An antibody Fv against a Roseivirga 2'-5' RNA ligase

The binder covered a helix on the surface of a 2'-5' RNA ligase from Roseivirga, together with the loops beside it, a patch that mixed exposed aromatic rings with charged side chains. All structures and effects on binding described here were computed, and none has been tested by experiment.

Target sequence: MISNSSIYYCLIVINPENQICQDIKAIKRSFKLKHGEYGGYGSTAHITLNREFLDGKELKKFINRLKEELSTYYTFDLHLNNYDFFFESNTFFVSIEESSHLANLQRLITTQLKMIKPISYLGRYRFSPHMTIGRTLSHRQFSEAYYEFERQVYSKKFRVNDIAILYSQIGDSHYESLYLPLKNEDWAVVY

Starting Fv: VH: QVQLQQPGAELVKPGASVRLSCKASGYTFTLSIMYWVRQRPGQGLQSIGGIIPKNGKTNFNERFKTKATLTVDKSSSIAYLQLNSLTSEDSAVYYCTRLPQPGPGVLGGYWGQGTLVTVSA VL: DIQMTQTTSSLSASLGDRVTISCRASQDVRDELNWYQQKPDGTVKLLIYYTNKLHSGVSSRFSGSGSGTDYSLTIKNLEQEDIATYFCQQTLSVPSTFGGGTKLEIK

Predicted starting complex, target first:
Amino acid sequence: MISNSSIYYCLIVINPENQICQDIKAIKRSFKLKHGEYGGYGSTAHITLNREFLDGKELKKFINRLKEELSTYYTFDLHLNNYDFFFESNTFFVSIEESSHLANLQRLITTQLKMIKPISYLGRYRFSPHMTIGRTLSHRQFSEAYYEFERQVYSKKFRVNDIAILYSQIGDSHYESLYLPLKNEDWAVVY
Amino acid sequence: QVQLQQPGAELVKPGASVRLSCKASGYTFTLSIMYWVRQRPGQGLQSIGGIIPKNGKTNFNERFKTKATLTVDKSSSIAYLQLNSLTSEDSAVYYCTRLPQPGPGVLGGYWGQGTLVTVSA
Amino acid sequence: DIQMTQTTSSLSASLGDRVTISCRASQDVRDELNWYQQKPDGTVKLLIYYTNKLHSGVSSRFSGSGSGTDYSLTIKNLEQEDIATYFCQQTLSVPSTFGGGTKLEIK
Repeated sequence: MISNSSIYYCLIVINPENQICQDIKAIKRSFKLKHGEYGGYGSTAHITLNREFLDGKELKKFINRLKEELSTYYTFDLHLNNYDFFFESNTFFVSIEESSHLANLQRLITTQLKMIKPISYLGRYRFSPHMTIGRTLSHRQFSEAYYEFERQVYSKKFRVNDIAILYSQIGDSHYESLYLPLKNEDWAVVY
Repeated sequence: QVQLQQPGAELVKPGASVRLSCKASGYTFTLSIMYWVRQRPGQGLQSIGGIIPKNGKTNFNERFKTKATLTVDKSSSIAYLQLNSLTSEDSAVYYCTRLPQPGPGVLGGYWGQGTLVTVSA
Repeated sequence: DIQMTQTTSSLSASLGDRVTISCRASQDVRDELNWYQQKPDGTVKLLIYYTNKLHSGVSSRFSGSGSGTDYSLTIKNLEQEDIATYFCQQTLSVPSTFGGGTKLEIK
């Protein structure tokens, strides 16, 4: 239940299909066993499109606007293509091939957020599409991830059928999930 | 055996640039990250930044973002640190180093012998 | 940036002694802590990584311990070759940072 007076941390994400989630989970478990605790172990595989702090009124408006906008946005495919690294933050991730559909979806979401909250408390989100395996790795862990995965191949294709809004009250570690479908030719499900 | 070979000394004039080399041997150069560290006379060790040899991506300590440039020559297994607009404050010993990492064989942490850069008027 | 503090800048000890060098981080570094030996000629070598893992070829007279923000390097049966400055380094976050060093001298 979204309370008007509460402030939520909101993530807007794409969740990949189950097999990709299982592939990433296996990599995360193996990495933790070999190299110790690290940031991002506990999260499920996803692609972050944006994030923001919104109060309950803002969040409800954002959800309603997104439902409308996504009702005319067709589903599309994404290709996951090998591993890569953000050296600035010691982030290890699965790369996503460039997609105009993904870029356009991300811009649509950003536009709707700006209409609700013109001045972001968190500043502008720099979208660099990726699927995180580990973030803020130690120098040791990052060096080990680089050595092990730079040569490794991973290639998977999946259909983006929906996006999720993950939201949590400030001070709460629990996230609620809301799924918003994209348009399909045979789409008949009402949420 | 892993070795990181550096020239012993460089003498340079204020305002000039210098490019320091670090020749790596005994391991696959492109599979390990190279870092650079500075030590001014009588002072502690200070991180400059690092470079991923395979793709040339770098990360710098904020203090060195405009002072330093990192590059590699993959075919020769040489890492380079270029220092720009030298002043006497840049007189120091400059080390290349790699951190320990697991993998086939024991991939320990190693340091070059250091290059003494002297900036003299 | 995470600050690393070695409050003892100089330490005198006798041959055969056991010495302990301390290092404190400004925040939890989750055991991502290395120790280095710098000889008077400037040569630097890794002794200990990840708090307590002995680097290949390093004497078992060296050991590391600690957790959270407080870490130590212990040298047993002090030898003449141990005259050096000892530095800790956190390798948890970017940029990595070093302690100011502890110079070990023989009485």

Residues are numbered sequentially along each chain, not by an antibody convention. At the start, the light chain met the near end of the helix, around target S138, H139 and R140. The heavy chain lay over target F87, F142, Y146 and Y147 and reached as far as E150 and R151. Each mutant carried one substitution and was compared with the incumbent, the best design up to that point.

1. Heavy-chain G50I, in CDR-H2, was strongly disfavored by the calculation. The glycine had only grazed target F87, and with isoleucine there the Fv could not be placed reliably on the target. Target F87 already lay against heavy-chain I33, I52 and N59, so a branched side chain probably had too little room. The starting design remained the incumbent.

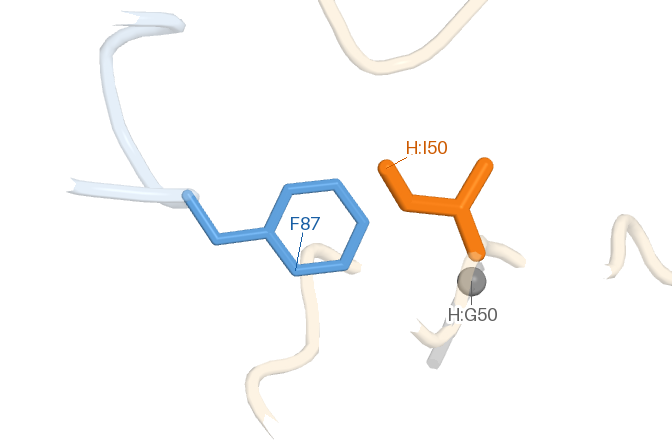
Heavy-chain G50I near target F87, with the mutant laid onto the earlier design's pose; in the close-ups the old side chain is gray, the new one orange and target residues blue. The close-ups each come from a single predicted structure, whose polar contacts are dashed; some don't hold up in repeat predictions, and the text doesn't count them.

2. Light-chain E32D, in CDR-L1, ranked far worse. The glutamate had rested against target S138, hydrogen-bonded to it and formed a salt bridge with target R140. The aspartate mutant gave no dependable model of the complex and was dropped. Aspartate keeps the charge but is one methylene shorter, which suggests that the carboxylate needed the full reach of glutamate to serve both partners.

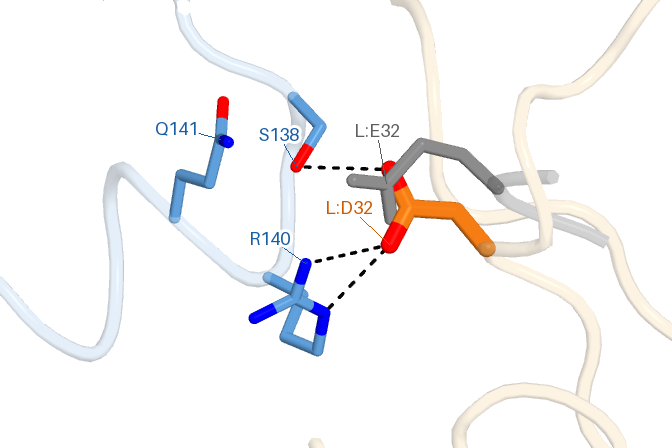
Light-chain E32D with target S138, R140 and Q141.

3. Heavy-chain P102D, in CDR-H3, made the Fv more likely to bind, by the model. Proline had simply leaned on target E144, whereas the aspartate made a backbone hydrogen bond to it. This also brought two negative charges close together, and light-chain S96 lost its contact with target H139. Replacing proline frees a backbone amide and loosens the loop, so the gain may have owed more to the main chain than to the acidic side chain. P102D was carried forward.

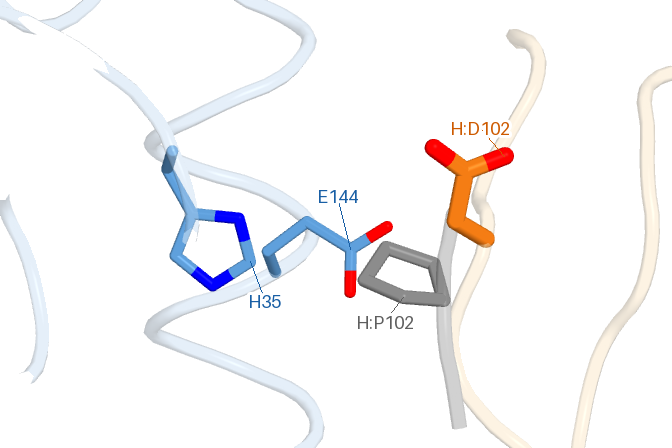
Heavy-chain P102D with target H35 and E144.

4. Heavy-chain G103K, at the next position in CDR-H3, ranked better. Glycine had made only glancing contact with target E144 and Y147. The lysine formed a salt bridge with the first and lay against the second, although it also approached the positive charge of target K34. Elsewhere, heavy-chain Y35 gained a hydrogen bond to target H139, while heavy-chain K57, N59 and P104 lost contacts with target D84, E88 and Y147, respectively. A long aliphatic stem with a positive tip plausibly suited an aromatic ring next to an acid. The incumbent now carried heavy-chain P102D/G103K.

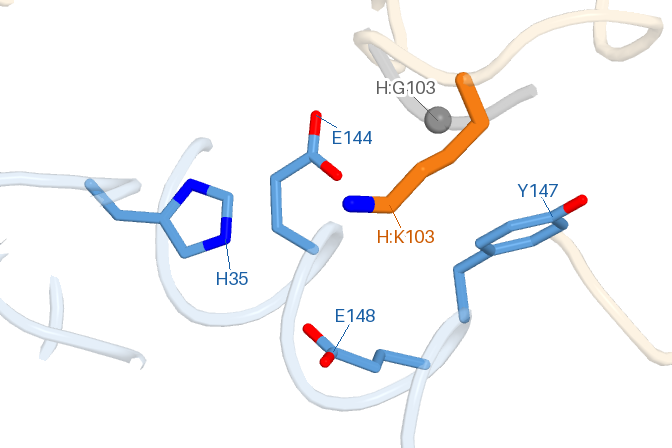
Heavy-chain G103K with target H35, E144, Y147 and E148.

5. With light-chain L92Y, in CDR-L3, the Fv was far inferior by the score. Leucine had sat against target S138, and the tyrosine mutant settled into no convincing position on the target. The larger, rigid ring may have been hard to accommodate so near the main-chain hydrogen bonds that light-chain T91 and S93 made to target H139. Leucine was retained.

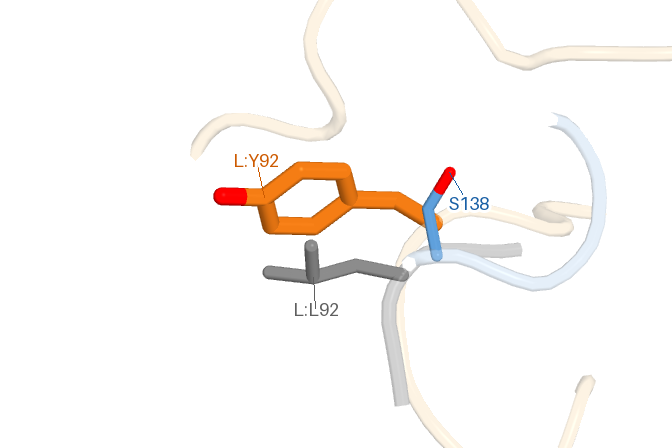
Light-chain L92Y beside target S138.

6. Heavy-chain K103Y ranked worse than the incumbent. Tyrosine still touched target E144 and Y147 and removed the like-charge approach to target K34, but it could not form the salt bridge with E144. Heavy-chain Q101 also lost its hydrogen bond to target S143 and its contact with Y147. The comparison suggested that lysine had contributed through its charge as well as by filling space, and it stayed.

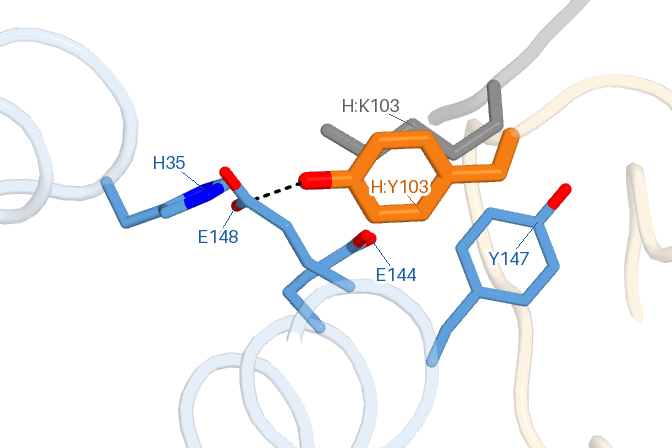
Heavy-chain K103Y with target H35, E144, Y147 and E148.

7. Light-chain V94L, in CDR-L3, left the ranking essentially unchanged. Valine had contacted target H139, and leucine kept that contact while extending to target S89 and N90. Meanwhile the hydrogen bond from heavy-chain Y35 to target H139 disappeared. The position seemed to tolerate either aliphatic residue, with no net reward for the extra reach, and the substitution was not kept.

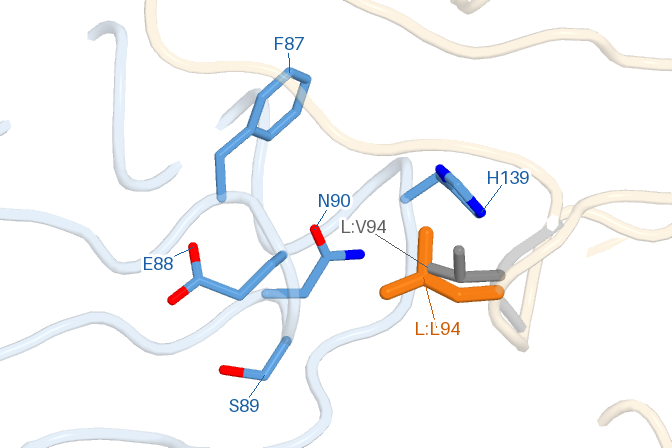
Light-chain V94L with target F87, E88, S89, N90 and H139.

8. The calculation neither favored nor disfavored heavy-chain Q101R, in CDR-H3. Glutamine had hydrogen-bonded to target S143, including its backbone, and touched target E144 and Y147. Arginine reached farther along the helix, lying against Y147, hydrogen-bonding to its backbone and forming a salt bridge with target E150, though close to the like charge of target R151. Heavy-chain I33 traded target F142 for Y146 and Y147, heavy-chain K57 regained its salt bridge with target D84, and heavy-chain T30 and L31 lost contacts with the helix. One set of interactions had apparently been exchanged for another of similar worth, so the incumbent stood.

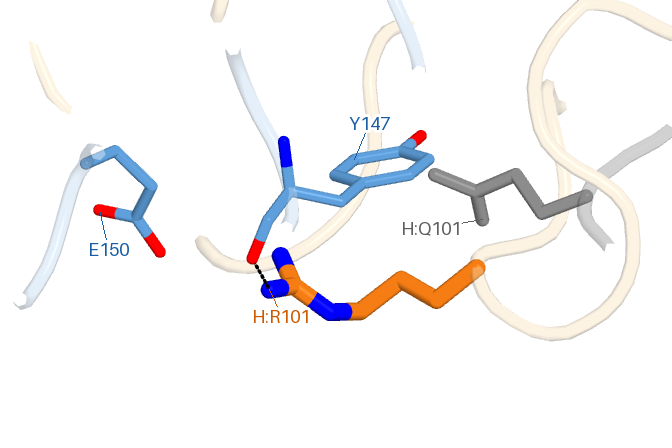
Heavy-chain Q101R with target Y147 and E150, the old binder laid onto the new pose.

9. Heavy-chain F29Y, in CDR-H1, was superior by the score. Neither phenylalanine nor tyrosine made a persistent contact with the target, so the contacts offered no direct explanation. Heavy-chain P104 came to rest on target E144 and Y147, and heavy-chain L107 on target H139, while heavy-chain T30 and L31 let go of target Y146, Y147 and R151. Position 29 usually points into the antibody domain, and the added hydroxyl may have adjusted how the loops sat. The incumbent became heavy-chain F29Y/P102D/G103K.

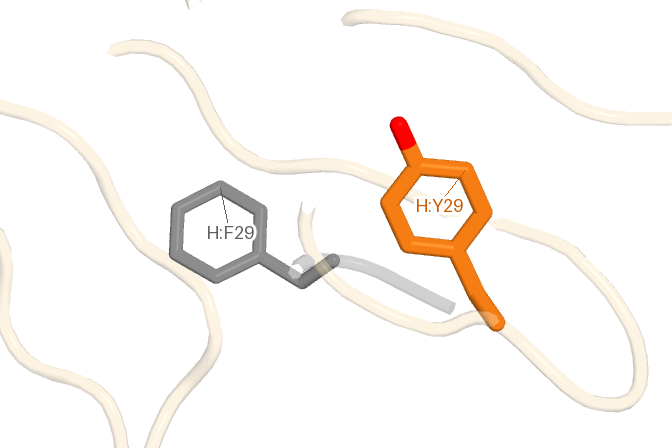
Heavy-chain F29Y, the old binder laid onto the new pose, with no target residue close enough to be drawn.

10. Heavy-chain T30R, next door in CDR-H1, ranked about level with the incumbent. The threonine by then had no lasting contact with the target. Arginine reached target R151, but in doing so put two positive groups side by side. The added contact and the repulsion may have canceled, or both may have counted for little at the rim of the site. Threonine was kept.

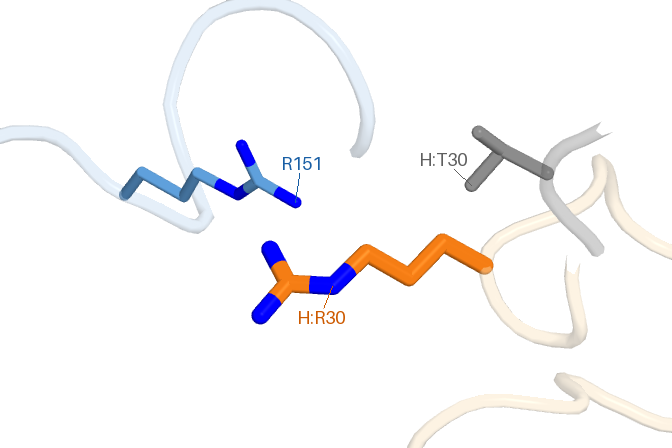
Heavy-chain T30R with target R151.

11. Heavy-chain I52L, in CDR-H2, left the Fv less likely to bind, by the model. Both isomers touched the same target residues, F87, F142 and Y146, so the identity of the partners did not account for the loss. Presumably the beta-branched isoleucine fitted this aromatic cluster more snugly or held its own backbone more firmly. The incumbent was unchanged.

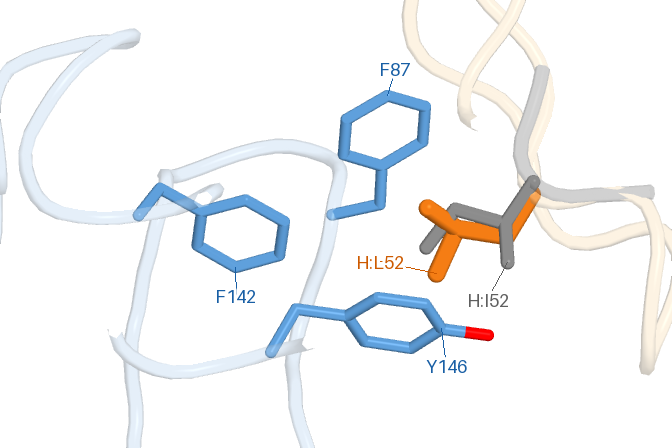
Heavy-chain I52L with target F87, F142 and Y146.

12. Heavy-chain Q101F was disfavored by the calculation. In this incumbent the glutamine only brushed target Y147, and phenylalanine made fuller contact with target S143 and Y147. However, heavy-chain P104 lost target E144 and Y147, and heavy-chain L107 lost target H139. In exchange, heavy-chain L99 touched H139 and heavy-chain D102 recovered its backbone hydrogen bond to E144, along with the close approach of like charges. The rigid ring seemed to have rearranged CDR-H3 at a net cost, whereas the flexible, polar arginine had been tolerated in an earlier background. Glutamine stayed.

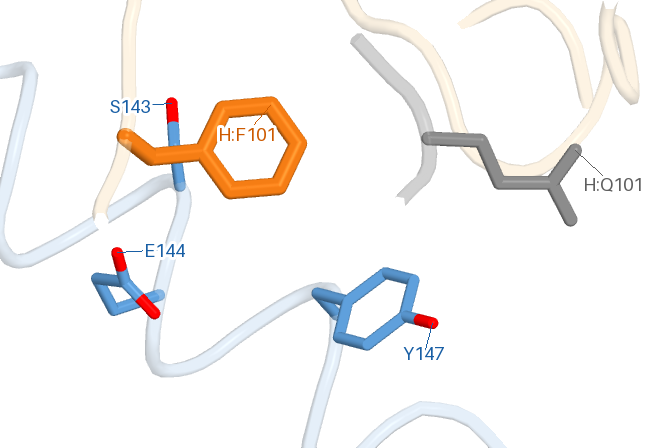
Heavy-chain Q101F with target S143, E144 and Y147, the old binder laid onto the new pose.

13. Light-chain L92Y, now on the incumbent carrying heavy-chain F29Y, ranked far worse. Tyrosine touched target S138 as leucine had, but the whole Fv shifted on the target. Heavy-chain K54 gave up its salt bridge with target E150 for contact and a backbone hydrogen bond with target Y146. Heavy-chain P104 left target E144 and Y147, and heavy-chain Y35 came against target H139. Failure in two backgrounds strengthened the inference that the ring did not fit the original binding arrangement, and leucine was again retained.

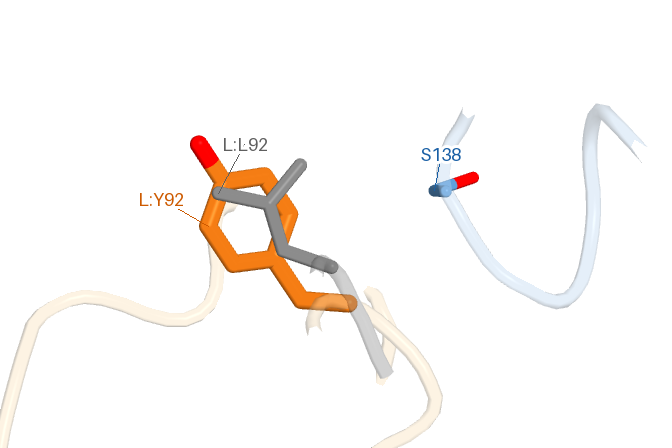
Light-chain L92Y and target S138.

14. Heavy-chain P104F, in CDR-H3, made the Fv much less likely to bind, by the model. Proline had lain against target E144 and Y147, with a backbone hydrogen bond to target S143, whereas phenylalanine held no consistent contact at all. Heavy-chain L107 also lost target H139, and new contacts from heavy-chain L99, Q101 and D102 did not compensate. The compact proline probably both shaped the loop and fitted closely against the helix. The mutant was discarded.

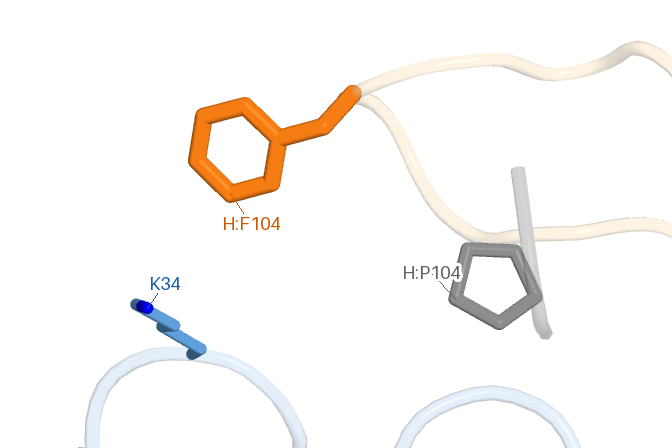
Heavy-chain P104F with target K34, the old binder laid onto the new pose.

15. Light-chain V94L, also retested with heavy-chain F29Y present, was neither superior nor inferior by the score. This time leucine simply reproduced the contact of valine with target H139. As before, the extra carbon brought no predicted advantage, and valine was kept.

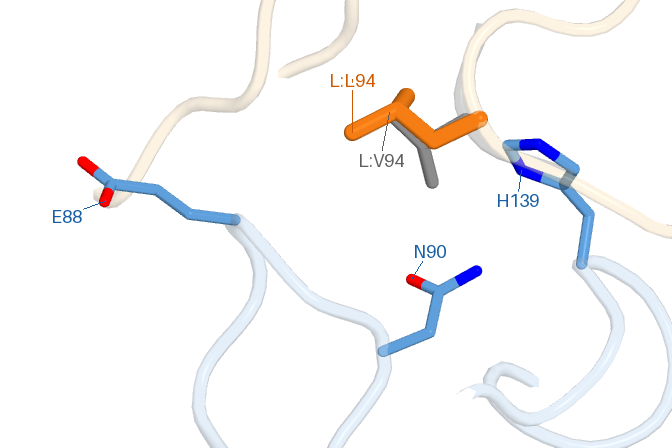
Light-chain V94L with target E88, N90 and H139.

The best design overall was heavy-chain F29Y/P102D/G103K with the original light chain. It ranked far better than the start, and its interface was predicted with confidence. None of the three substituted residues held a steady target contact in that final model, where CDR-H3 engaged through P104, G105 and L107, so some of their benefit may have come from positioning the loops.

Final Fv: VH: QVQLQQPGAELVKPGASVRLSCKASGYTYTLSIMYWVRQRPGQGLQSIGGIIPKNGKTNFNERFKTKATLTVDKSSSIAYLQLNSLTSEDSAVYYCTRLPQDKPGVLGGYWGQGTLVTVSA VL: DIQMTQTTSSLSASLGDRVTISCRASQDVRDELNWYQQKPDGTVKLLIYYTNKLHSGVSSRFSGSGSGTDYSLTIKNLEQEDIATYFCQQTLSVPSTFGGGTKLEIK

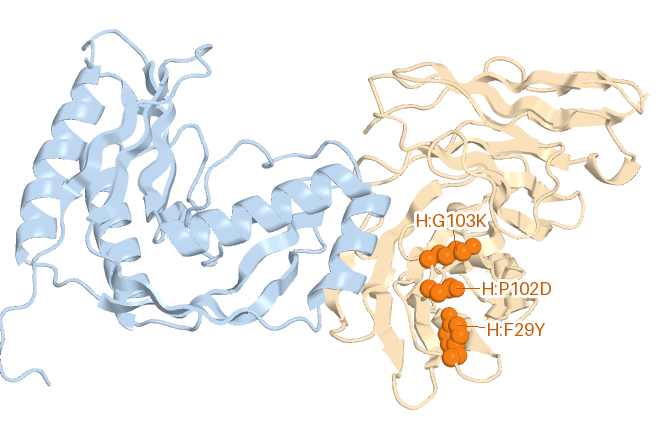
The final complex, with the target in pale blue, the binder in pale orange and the side chains that differ from the start as orange spheres.

Taken together, the predictions favored a binder that held both ends of the helix and covered the aromatic patch alongside it. At target S138 to R140, they favored a full-length glutamate at light-chain 32, leucine at light-chain 92, and either valine or leucine at light-chain 94, with the main chain of light-chain T91 and S93 hydrogen-bonded to target H139. Over target F87, F142 and Y146, they favored isoleucine at heavy-chain 52 and glycine at heavy-chain 50. Heavy-chain I33 also covered this patch and heavy-chain K54 paired with target E150, though neither was varied.

Near target S143, E144 and Y147, the preferred heavy-chain residues were glutamine or arginine at 101, aspartate over proline at 102, lysine at 103 and proline at 104, with tyrosine at 29 apparently helping from a distance. The predictions argued against shortening light-chain E32, filling heavy-chain 50 with isoleucine, swapping heavy-chain I52 for leucine, and placing aromatic rings at light-chain 92 or in place of heavy-chain Q101, K103 or P104. Extra contacts at the rim did not by themselves improve predicted binding.